The target is sporulation protein YqfC from Blautia: MEKRLNWKDNLVKAAGIPEDLAYGQPVVTVTGHRRAVIQNYRGILLYTSEKLVLRTSHGIVTVCGKDLQILSYCGDEMEITGWIGDIHLG

The starting antibody Fv, with its heavy chain (HC) and light chain (LC) each numbered sequentially: VH: QVQLVQSGAEVKKPGSSVKVSCKASGYTFTDYMMHWVRQAPGQGLEWMGWIIPAIDIAQYNEKFKGRVTITADKSTSTAYMELSSLRSEDTAVYYCARIHYGTGYWGQGTTVTVSS VL: DIQMTQSPSSLSASVGDRVTITCKASQNIDDYLAWYQQKPGKAPKSLISSGSTLASGVPSRFSGSGSGTDFTLTISSLQPEDFATYFCQQYRKKPYTFGQGTKVEIK

Here is the predicted structure of the unmutated complex.
Amino acid sequence: MEKRLNWKDNLVKAAGIPEDLAYGQPVVTVTGHRRAVIQNYRGILLYTSEKLVLRTSHGIVTVCGKDLQILSYCGDEMEITGWIGDIHLG
Amino acid sequence: QVQLVQSGAEVKKPGSSVKVSCKASGYTFTDYMMHWVRQAPGQGLEWMGWIIPAIDIAQYNEKFKGRVTITADKSTSTAYMELSSLRSEDTAVYYCARIHYGTGYWGQGTTVTVSS
Amino acid sequence: DIQMTQSPSSLSASVGDRVTITCKASQNIDDYLAWYQQKPGKAPKSLISSGSTLASGVPSRFSGSGSGTDFTLTISSLQPEDFATYFCQQYRKKPYTFGQGTKVEIK
Repeated sequence: MEKRLNWKDNLVKAAGIPEDLAYGQPVVTVTGHRRAVIQNYRGILLYTSEKLVLRTSHGIVTVCGKDLQILSYCGDEMEITGWIGDIHLG
Repeated sequence: QVQLVQSGAEVKKPGSSVKVSCKASGYTFTDYMMHWVRQAPGQGLEWMGWIIPAIDIAQYNEKFKGRVTITADKSTSTAYMELSSLRSEDTAVYYCARIHYGTGYWGQGTTVTVSS
Repeated sequence: DIQMTQSPSSLSASVGDRVTITCKASQNIDDYLAWYQQKPGKAPKSLISSGSTLASGVPSRFSGSGSGTDFTLTISSLQPEDFATYFCQQYRKKPYTFGQGTKVEIK
């Protein structure tokens, strides 16, 4: 079996639940420097063109960059665009 | 059932202001952003701005700079759009819309007529 | 601002026809394009996002394609309820601009 395993993969596959939703952990999916999708956050703490700070059940997620824009969001999922320079998982 | 119910039609004189309300129900109001879009008679759609009610942050189309204010009242699940210094070209139907990943819920529209 | 130009401005078609509407952006918008349907006196209805993703409850006869600057909405077999005006919208960069619309009428 070709492996890019993370430690939760086999458990979540057996249950048929998307891995990240089952554990409630924040998920950040980044496409280059221009786009990110952030899931399983609990709230927005700060939003400026240079910084986005999100509360999660597992710490603070901070996105730093330039011209950051929230393109769309629902309760615990958002898409942001702009120039993403740094993502810190607290 | 998601519903957005807007305030009634308005007739206004040039130079005055209008404030349109949009009452949301059927979902958690603070979980989504709310857009405002207008449509002049026989014309296309024009994006005015959006608000994130959870943190009371709004962004605007620069075309309306200084004339539009978008607000939200979390306690009543109601968004507002106020347009000041009205001109005849502001005659339009004004819509609120909750749009996320291709799923859009739109208010019924509020007709604002600006005439002397 | 990013200009969105739709073609054609109007068209006449019969039930069962295949209808193709194009939308061209004045600069690259990746796949940040939505399509809306609007009937007279009604609010717009979302059809497609991200260039090609069908909104919930939209019939599979609707499809979207394209990326970058050139996008197409296709209705594979036109139904009576599909006679309406269709708008594209880019949401890559504020202000989120719309195309001028394409009216699809009964032939």

All structures and binding effects described here are computed predictions, not measurements.

HC Ile52 rests against target Ile70 and Tyr73. Is HC I52L predicted to leave the target bound more firmly than the starting design does?

Result: No, about as firmly, so the starting design stays. Leucine keeps the contact with target Tyr73 but loses Ile70. The isomers branch at different carbons, which probably changes what they can reach.

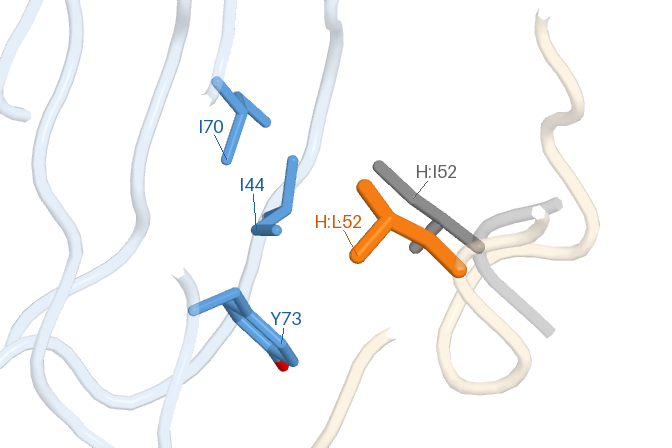
HC I52L beside target Ile70 and Tyr73, with the old side chain in gray, the new one in orange and target residues in blue. In every panel, a dashed line is a polar contact in that particular model; a bond that most other predictions lack is treated as absent in the text.

HC Tyr101 hydrogen-bonds to target Glu77 and lies against Glu79. Is the interaction likely to be reinforced by HC Y101N?

Result: No, it is predicted to be left as is, and the mutation is not kept. The shorter asparagine makes no lasting target contact, which suggests that the tyrosine adds little beside these acidic residues.

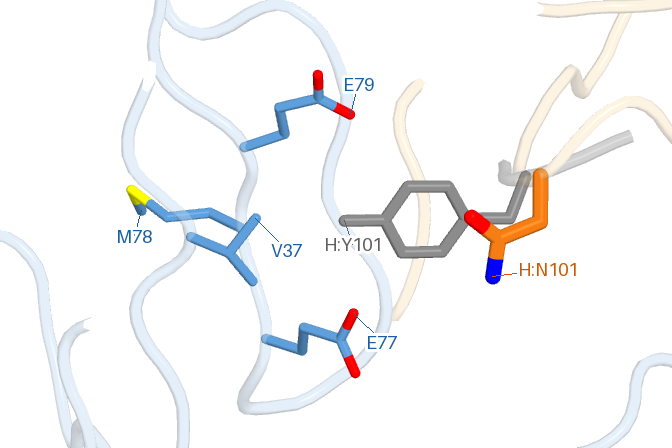
HC Y101N near target Glu77 and Glu79.

LC Tyr32 hydrogen-bonds to target Arg35 and Glu79, and presses against Leu71 and Glu79. Is LC Y32F likely to make the antibody stickier?

Result: No, it is predicted to be less sticky, so tyrosine stays. The mutant cannot be placed reliably on the target, leaving its contacts unknown. Since phenylalanine lacks only the hydroxyl, that group's hydrogen bonds probably help seat this design.

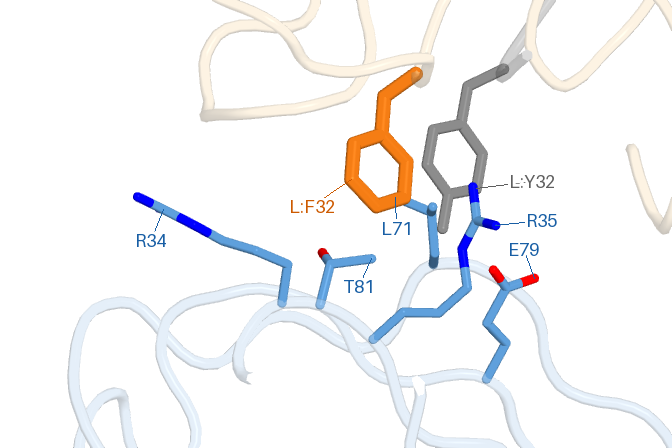
LC Y32F with target Arg35, Leu71 and Glu79.

HC Ile99 only grazes target Ser72. Is the predicted effect of HC I99Y on affinity enhancing, neutral or detrimental?

Result: Neutral, and isoleucine remains. The larger tyrosine finds no steady partner on the target, and HC His100 loses its hydrogen bond to the backbone of target Tyr73. This position seems poorly placed to turn bulk into contact.

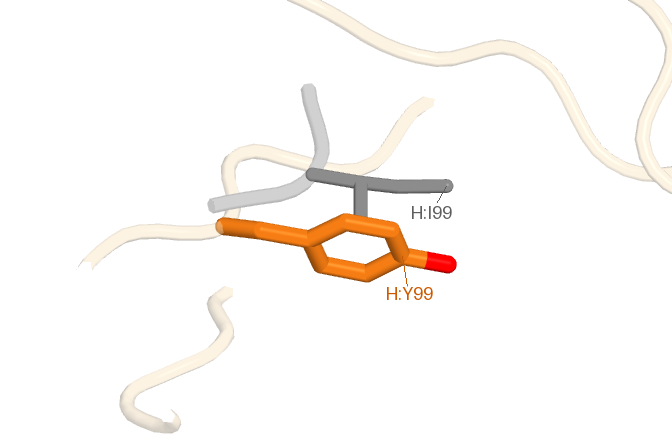
HC I99Y, with no target residue near enough to be drawn.

HC Tyr101, lying against target Glu79, offers its hydroxyl to target Glu77. What is the expected effect of HC Y101F on binding?

Result: Essentially none is expected, and the mutant is set aside. Phenylalanine gives up the hydrogen bond and lies against target Arg4, Ser72, Glu77 and Glu79. As with asparagine, the bond appears dispensable.

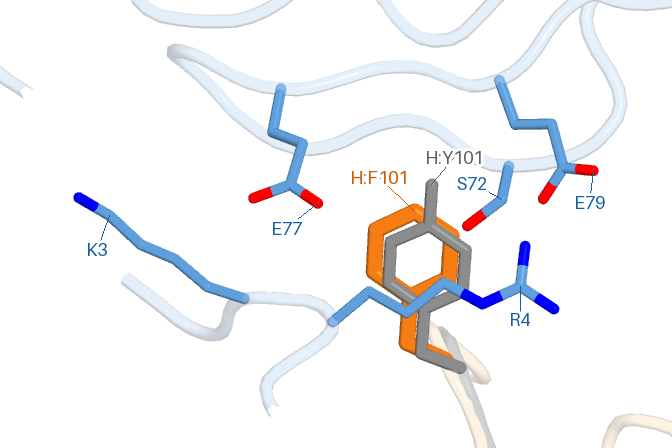
HC Y101F among target Arg4, Ser72, Glu77 and Glu79, with the old binder laid onto the new pose.

HC Ala54 brushes target Tyr73, and LC Lys94 just reaches target Gln69. Are HC A54V and LC K94Y together predicted to hold the target more firmly than the best design so far?

Result: No, less firmly, and the pair is dropped. No dependable binding pose emerges, so contacts cannot explain the loss. Both mutations add bulk, but neither can be blamed individually.

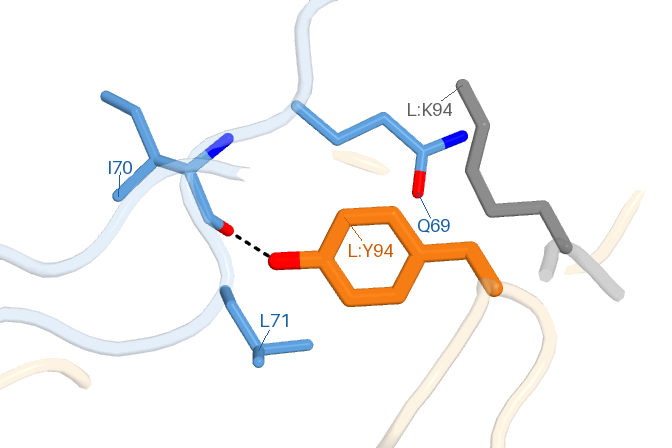
LC K94Y near target Gln69, Ile70 and Leu71.

HC Tyr32 touches target Cys74 and makes a backbone hydrogen bond to Tyr73. Is HC Y32S likely to reinforce the interaction?

Result: No, the predicted interaction is much the same, so tyrosine stays. Serine preserves these contacts. A backbone bond needs no particular side chain, which may be why the ring is not missed.

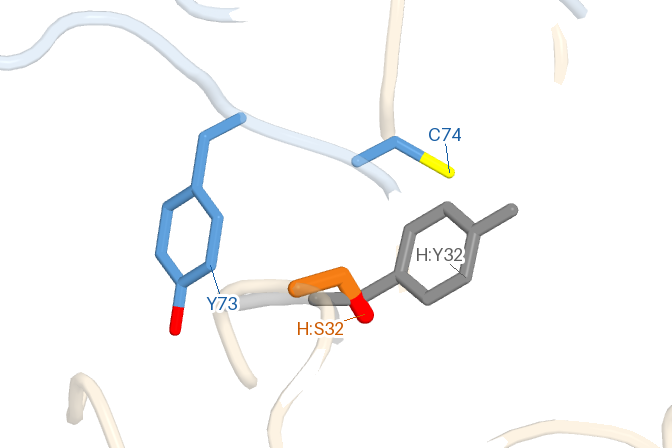
HC Y32S beside target Tyr73 and Cys74.

LC Arg92 sits close to target Arg34, another positive charge. Is LC R92L likely to make the antibody stickier?

Result: No, predicted stickiness is about unchanged, and the starting design is still the best so far. Leucine removes the like-charge pairing but only skims target Arg34, Gln69, Leu71 and Thr81. Relieving that repulsion is apparently not enough.

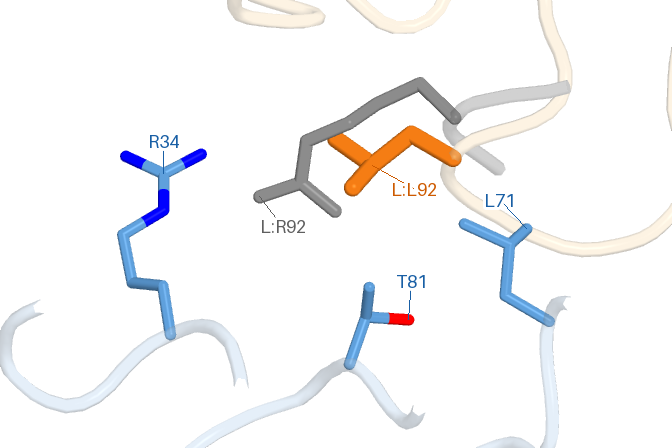
LC R92L with target Arg34, Leu71 and Thr81.

HC Ile55 makes a nonpolar contact with target Ile44. How should the computed effect of HC I55Q on affinity be classed: enhancing, neutral or detrimental?

Result: Enhancing, and this mutant becomes the best design so far. Glutamine lies against target Gly43 and Ile44 and hydrogen-bonds to the Ile44 backbone. Its amide probably satisfies an exposed backbone group on this strand, which a hydrocarbon side chain cannot do.

Other contacts rearrange and may contribute. HC Ile57 now meets target Ile44, and HC Tyr101 replaces HC His100 in bonding to target Ser72, while HC Thr30 and Tyr32 lose their backbone bonds to target Tyr73.

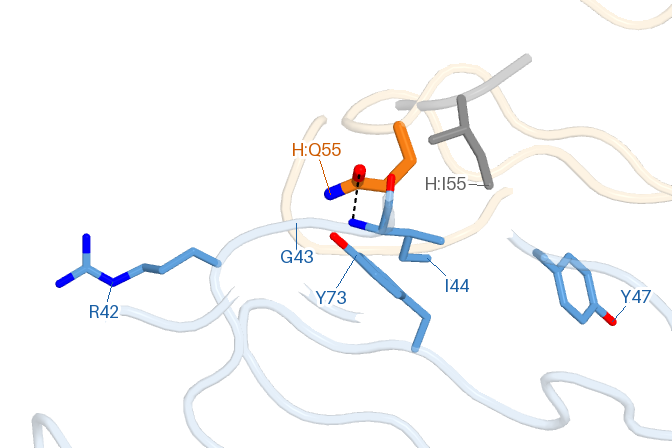
HC I55Q beside target Gly43, Ile44 and Tyr73.

In the design carrying HC Gln55, LC Arg92 still lies near target Arg34, while LC Lys94 rests on target Gln69 and bonds to it through its own backbone. What are LC R92Y and LC K94Y together expected to do to binding?

Result: They are expected to enhance it, and both are carried forward. Each tyrosine makes a backbone hydrogen bond to target Gln69, and LC Tyr94 also leans on that residue. Elsewhere, HC Ala54 and Gln55 settle against target Tyr73 and HC Gln59 bonds to target Tyr47, although LC Tyr32 loses its bond to target Glu79.

Replacing flexible, positive side chains with neutral rings may ease repulsion and improve the fit. Neither mutation earns the credit alone, and LC K94Y also belongs to the earlier pair that fares worse.

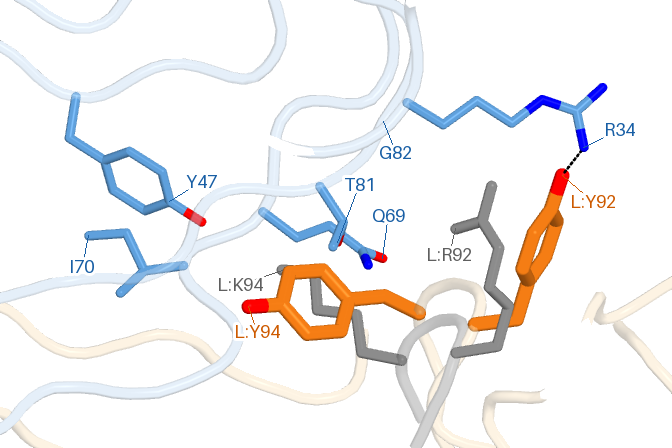
LC R92Y and LC K94Y with target Arg34, Tyr47 and Gln69.

HC Ile52 still contacts target Ile70 and Tyr73 in this updated design. Is HC I52L predicted to leave the target more firmly bound here?

Result: No, less firmly, so isoleucine stays. Leucine again loses target Ile70, and now HC Ala54 also comes away from target Tyr73. The rearranged interface may depend more on isoleucine's shape, so a swap tolerated in one design can be costly in another.

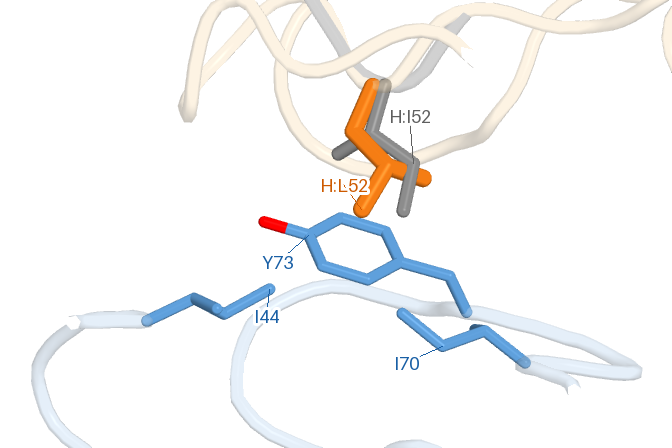
HC I52L with target Ile44, Ile70 and Tyr73.

HC Met33 lies across target Ser72 and Tyr73. Is the interaction likely to be reinforced by HC M33L?

Result: No, it is predicted to be undermined, and methionine is retained. Leucine touches only target Tyr73. HC Ile52 loses target Ile70, while target Tyr73 loses its contact with HC Ala54 and its hydrogen bond with HC Gln55. Flexible, unbranched methionine probably fits where a branched side chain unsettles its neighbors.

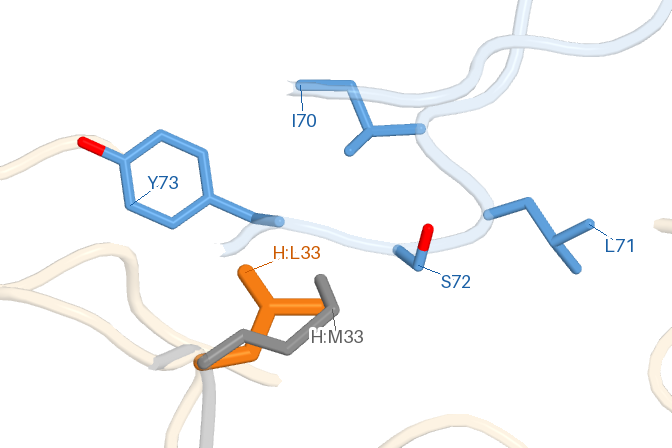
HC M33L near target Ile70, Ser72 and Tyr73.

HC Tyr101 now sits against target Ser72 and hydrogen-bonds to Ser72 and Glu79. Is HC Y101R likely to make the antibody stickier?

Result: Yes, it is predicted to be stickier, and the mutant becomes the best design so far. Arginine forms a salt bridge with target Glu77. Complementary charge is the likely reason, consistent with uncharged asparagine and phenylalanine making no difference in the starting design.

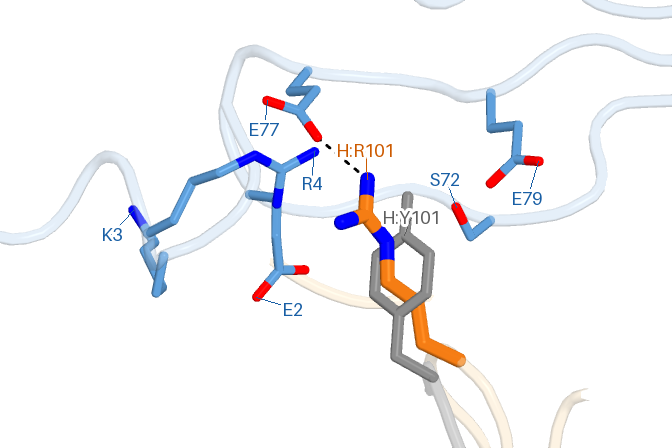
HC Y101R with target Ser72, Glu77 and Glu79.

HC Gln55 contacts target Gly43, Ile44 and Tyr73, hydrogen-bonding to Tyr73 and the Ile44 backbone. Is HC Q55L enhancing, neutral or detrimental for modelled affinity?

Result: Detrimental, so glutamine stays. Leucine retains only the nonpolar contact with target Ile44, and the antibody shifts. HC Arg101 gains a salt bridge to target Glu79, but LC Tyr91 leaves target Leu71 and LC Tyr92 loses a backbone bond to target Arg34. With isoleucine and leucine both trailing glutamine, the amide's hydrogen bonding appears to be what matters.

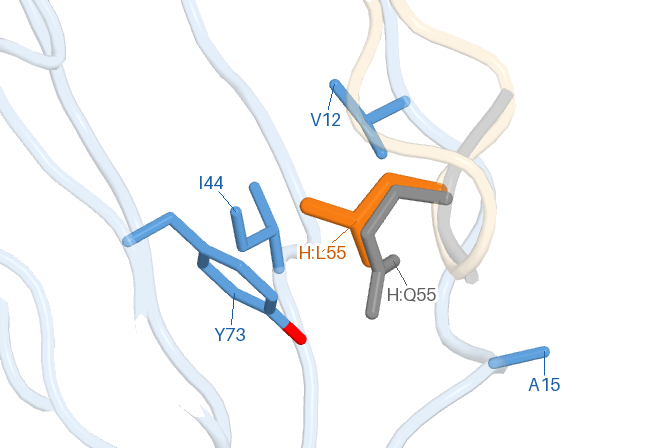
HC Q55L near target Ile44 and Tyr73, with the old binder laid onto the new pose.

HC Trp50 presses against target Tyr47 and Ile70. In short, how is HC W50Y expected to affect binding?

Result: It is expected to have little or no effect, and tryptophan is kept. The smaller ring scarcely reaches either residue. However, HC Met33 gains contact with target Ile70 and HC Ile57 with target Tyr47, so neighbors may compensate.

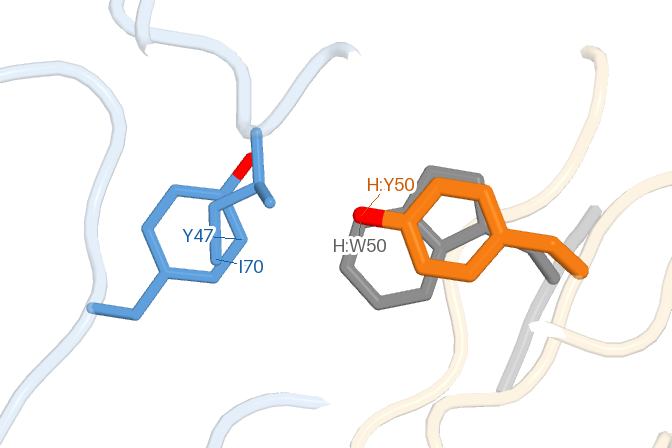
HC W50Y beside target Tyr47 and Ile70.

HC Tyr32 now contacts only target Cys74. Is HC Y32M predicted to hold the target more firmly than the best design so far?

Result: No, about as firmly, and the mutation is not adopted. Methionine keeps the same contact. Together with the serine mutant, this suggests that side-chain identity matters little here.

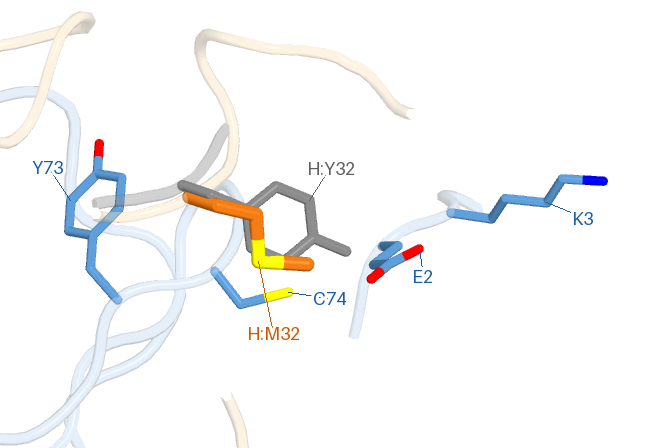
HC Y32M near target Tyr73 and Cys74.

Which design is best overall?

It carries HC I55Q, HC Y101R, LC R92Y and LC K94Y. It is predicted to bind far better than the starting design, although confidence in its modelled interface is only moderate.

Its sequence is: VH: QVQLVQSGAEVKKPGSSVKVSCKASGYTFTDYMMHWVRQAPGQGLEWMGWIIPAQDIAQYNEKFKGRVTITADKSTSTAYMELSSLRSEDTAVYYCARIHRGTGYWGQGTTVTVSS VL: DIQMTQSPSSLSASVGDRVTITCKASQNIDDYLAWYQQKPGKAPKSLISSGSTLASGVPSRFSGSGSGTDFTLTISSLQPEDFATYFCQQYYKYPYTFGQGTKVEIK

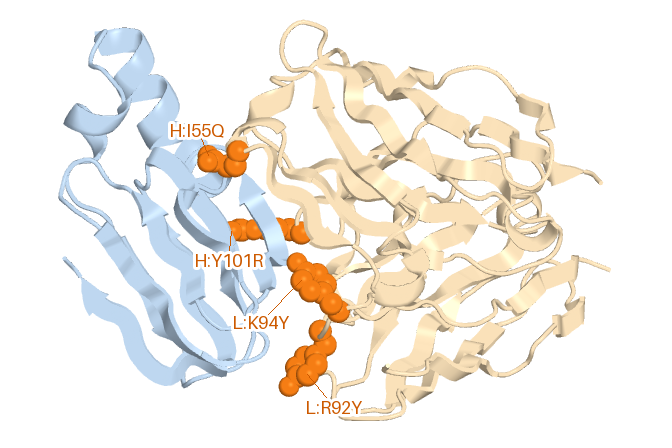
The whole final complex, with the target in pale blue, the antibody in pale orange and side chains that differ from the start as orange spheres.

What does this target want from a binder?

The predictions favor close nonpolar packing along the target strand from Ile70 to Cys74. HC Met33 and Ile52 meet target Tyr73 and its neighbors, while LC Tyr32 and Tyr91 cover target Leu71. Around this core, they favor a hydrogen-bonding amide at HC 55 for the backbone of target Ile44, and a positive charge at HC 101 for target Glu77. They also favor tyrosines at LC 92 and 94 as a pair, which end up facing target Arg34, Tyr47 and Gln69.

HC 32, 50 and 99 tolerate the replacements tried, without gain. The predictions argue against leucine at HC 33, 52 or 55 in the improved interface, and against combining HC A54V with LC K94Y. They also disfavor removing the hydroxyl of LC Tyr32, though that evidence comes only from the starting design.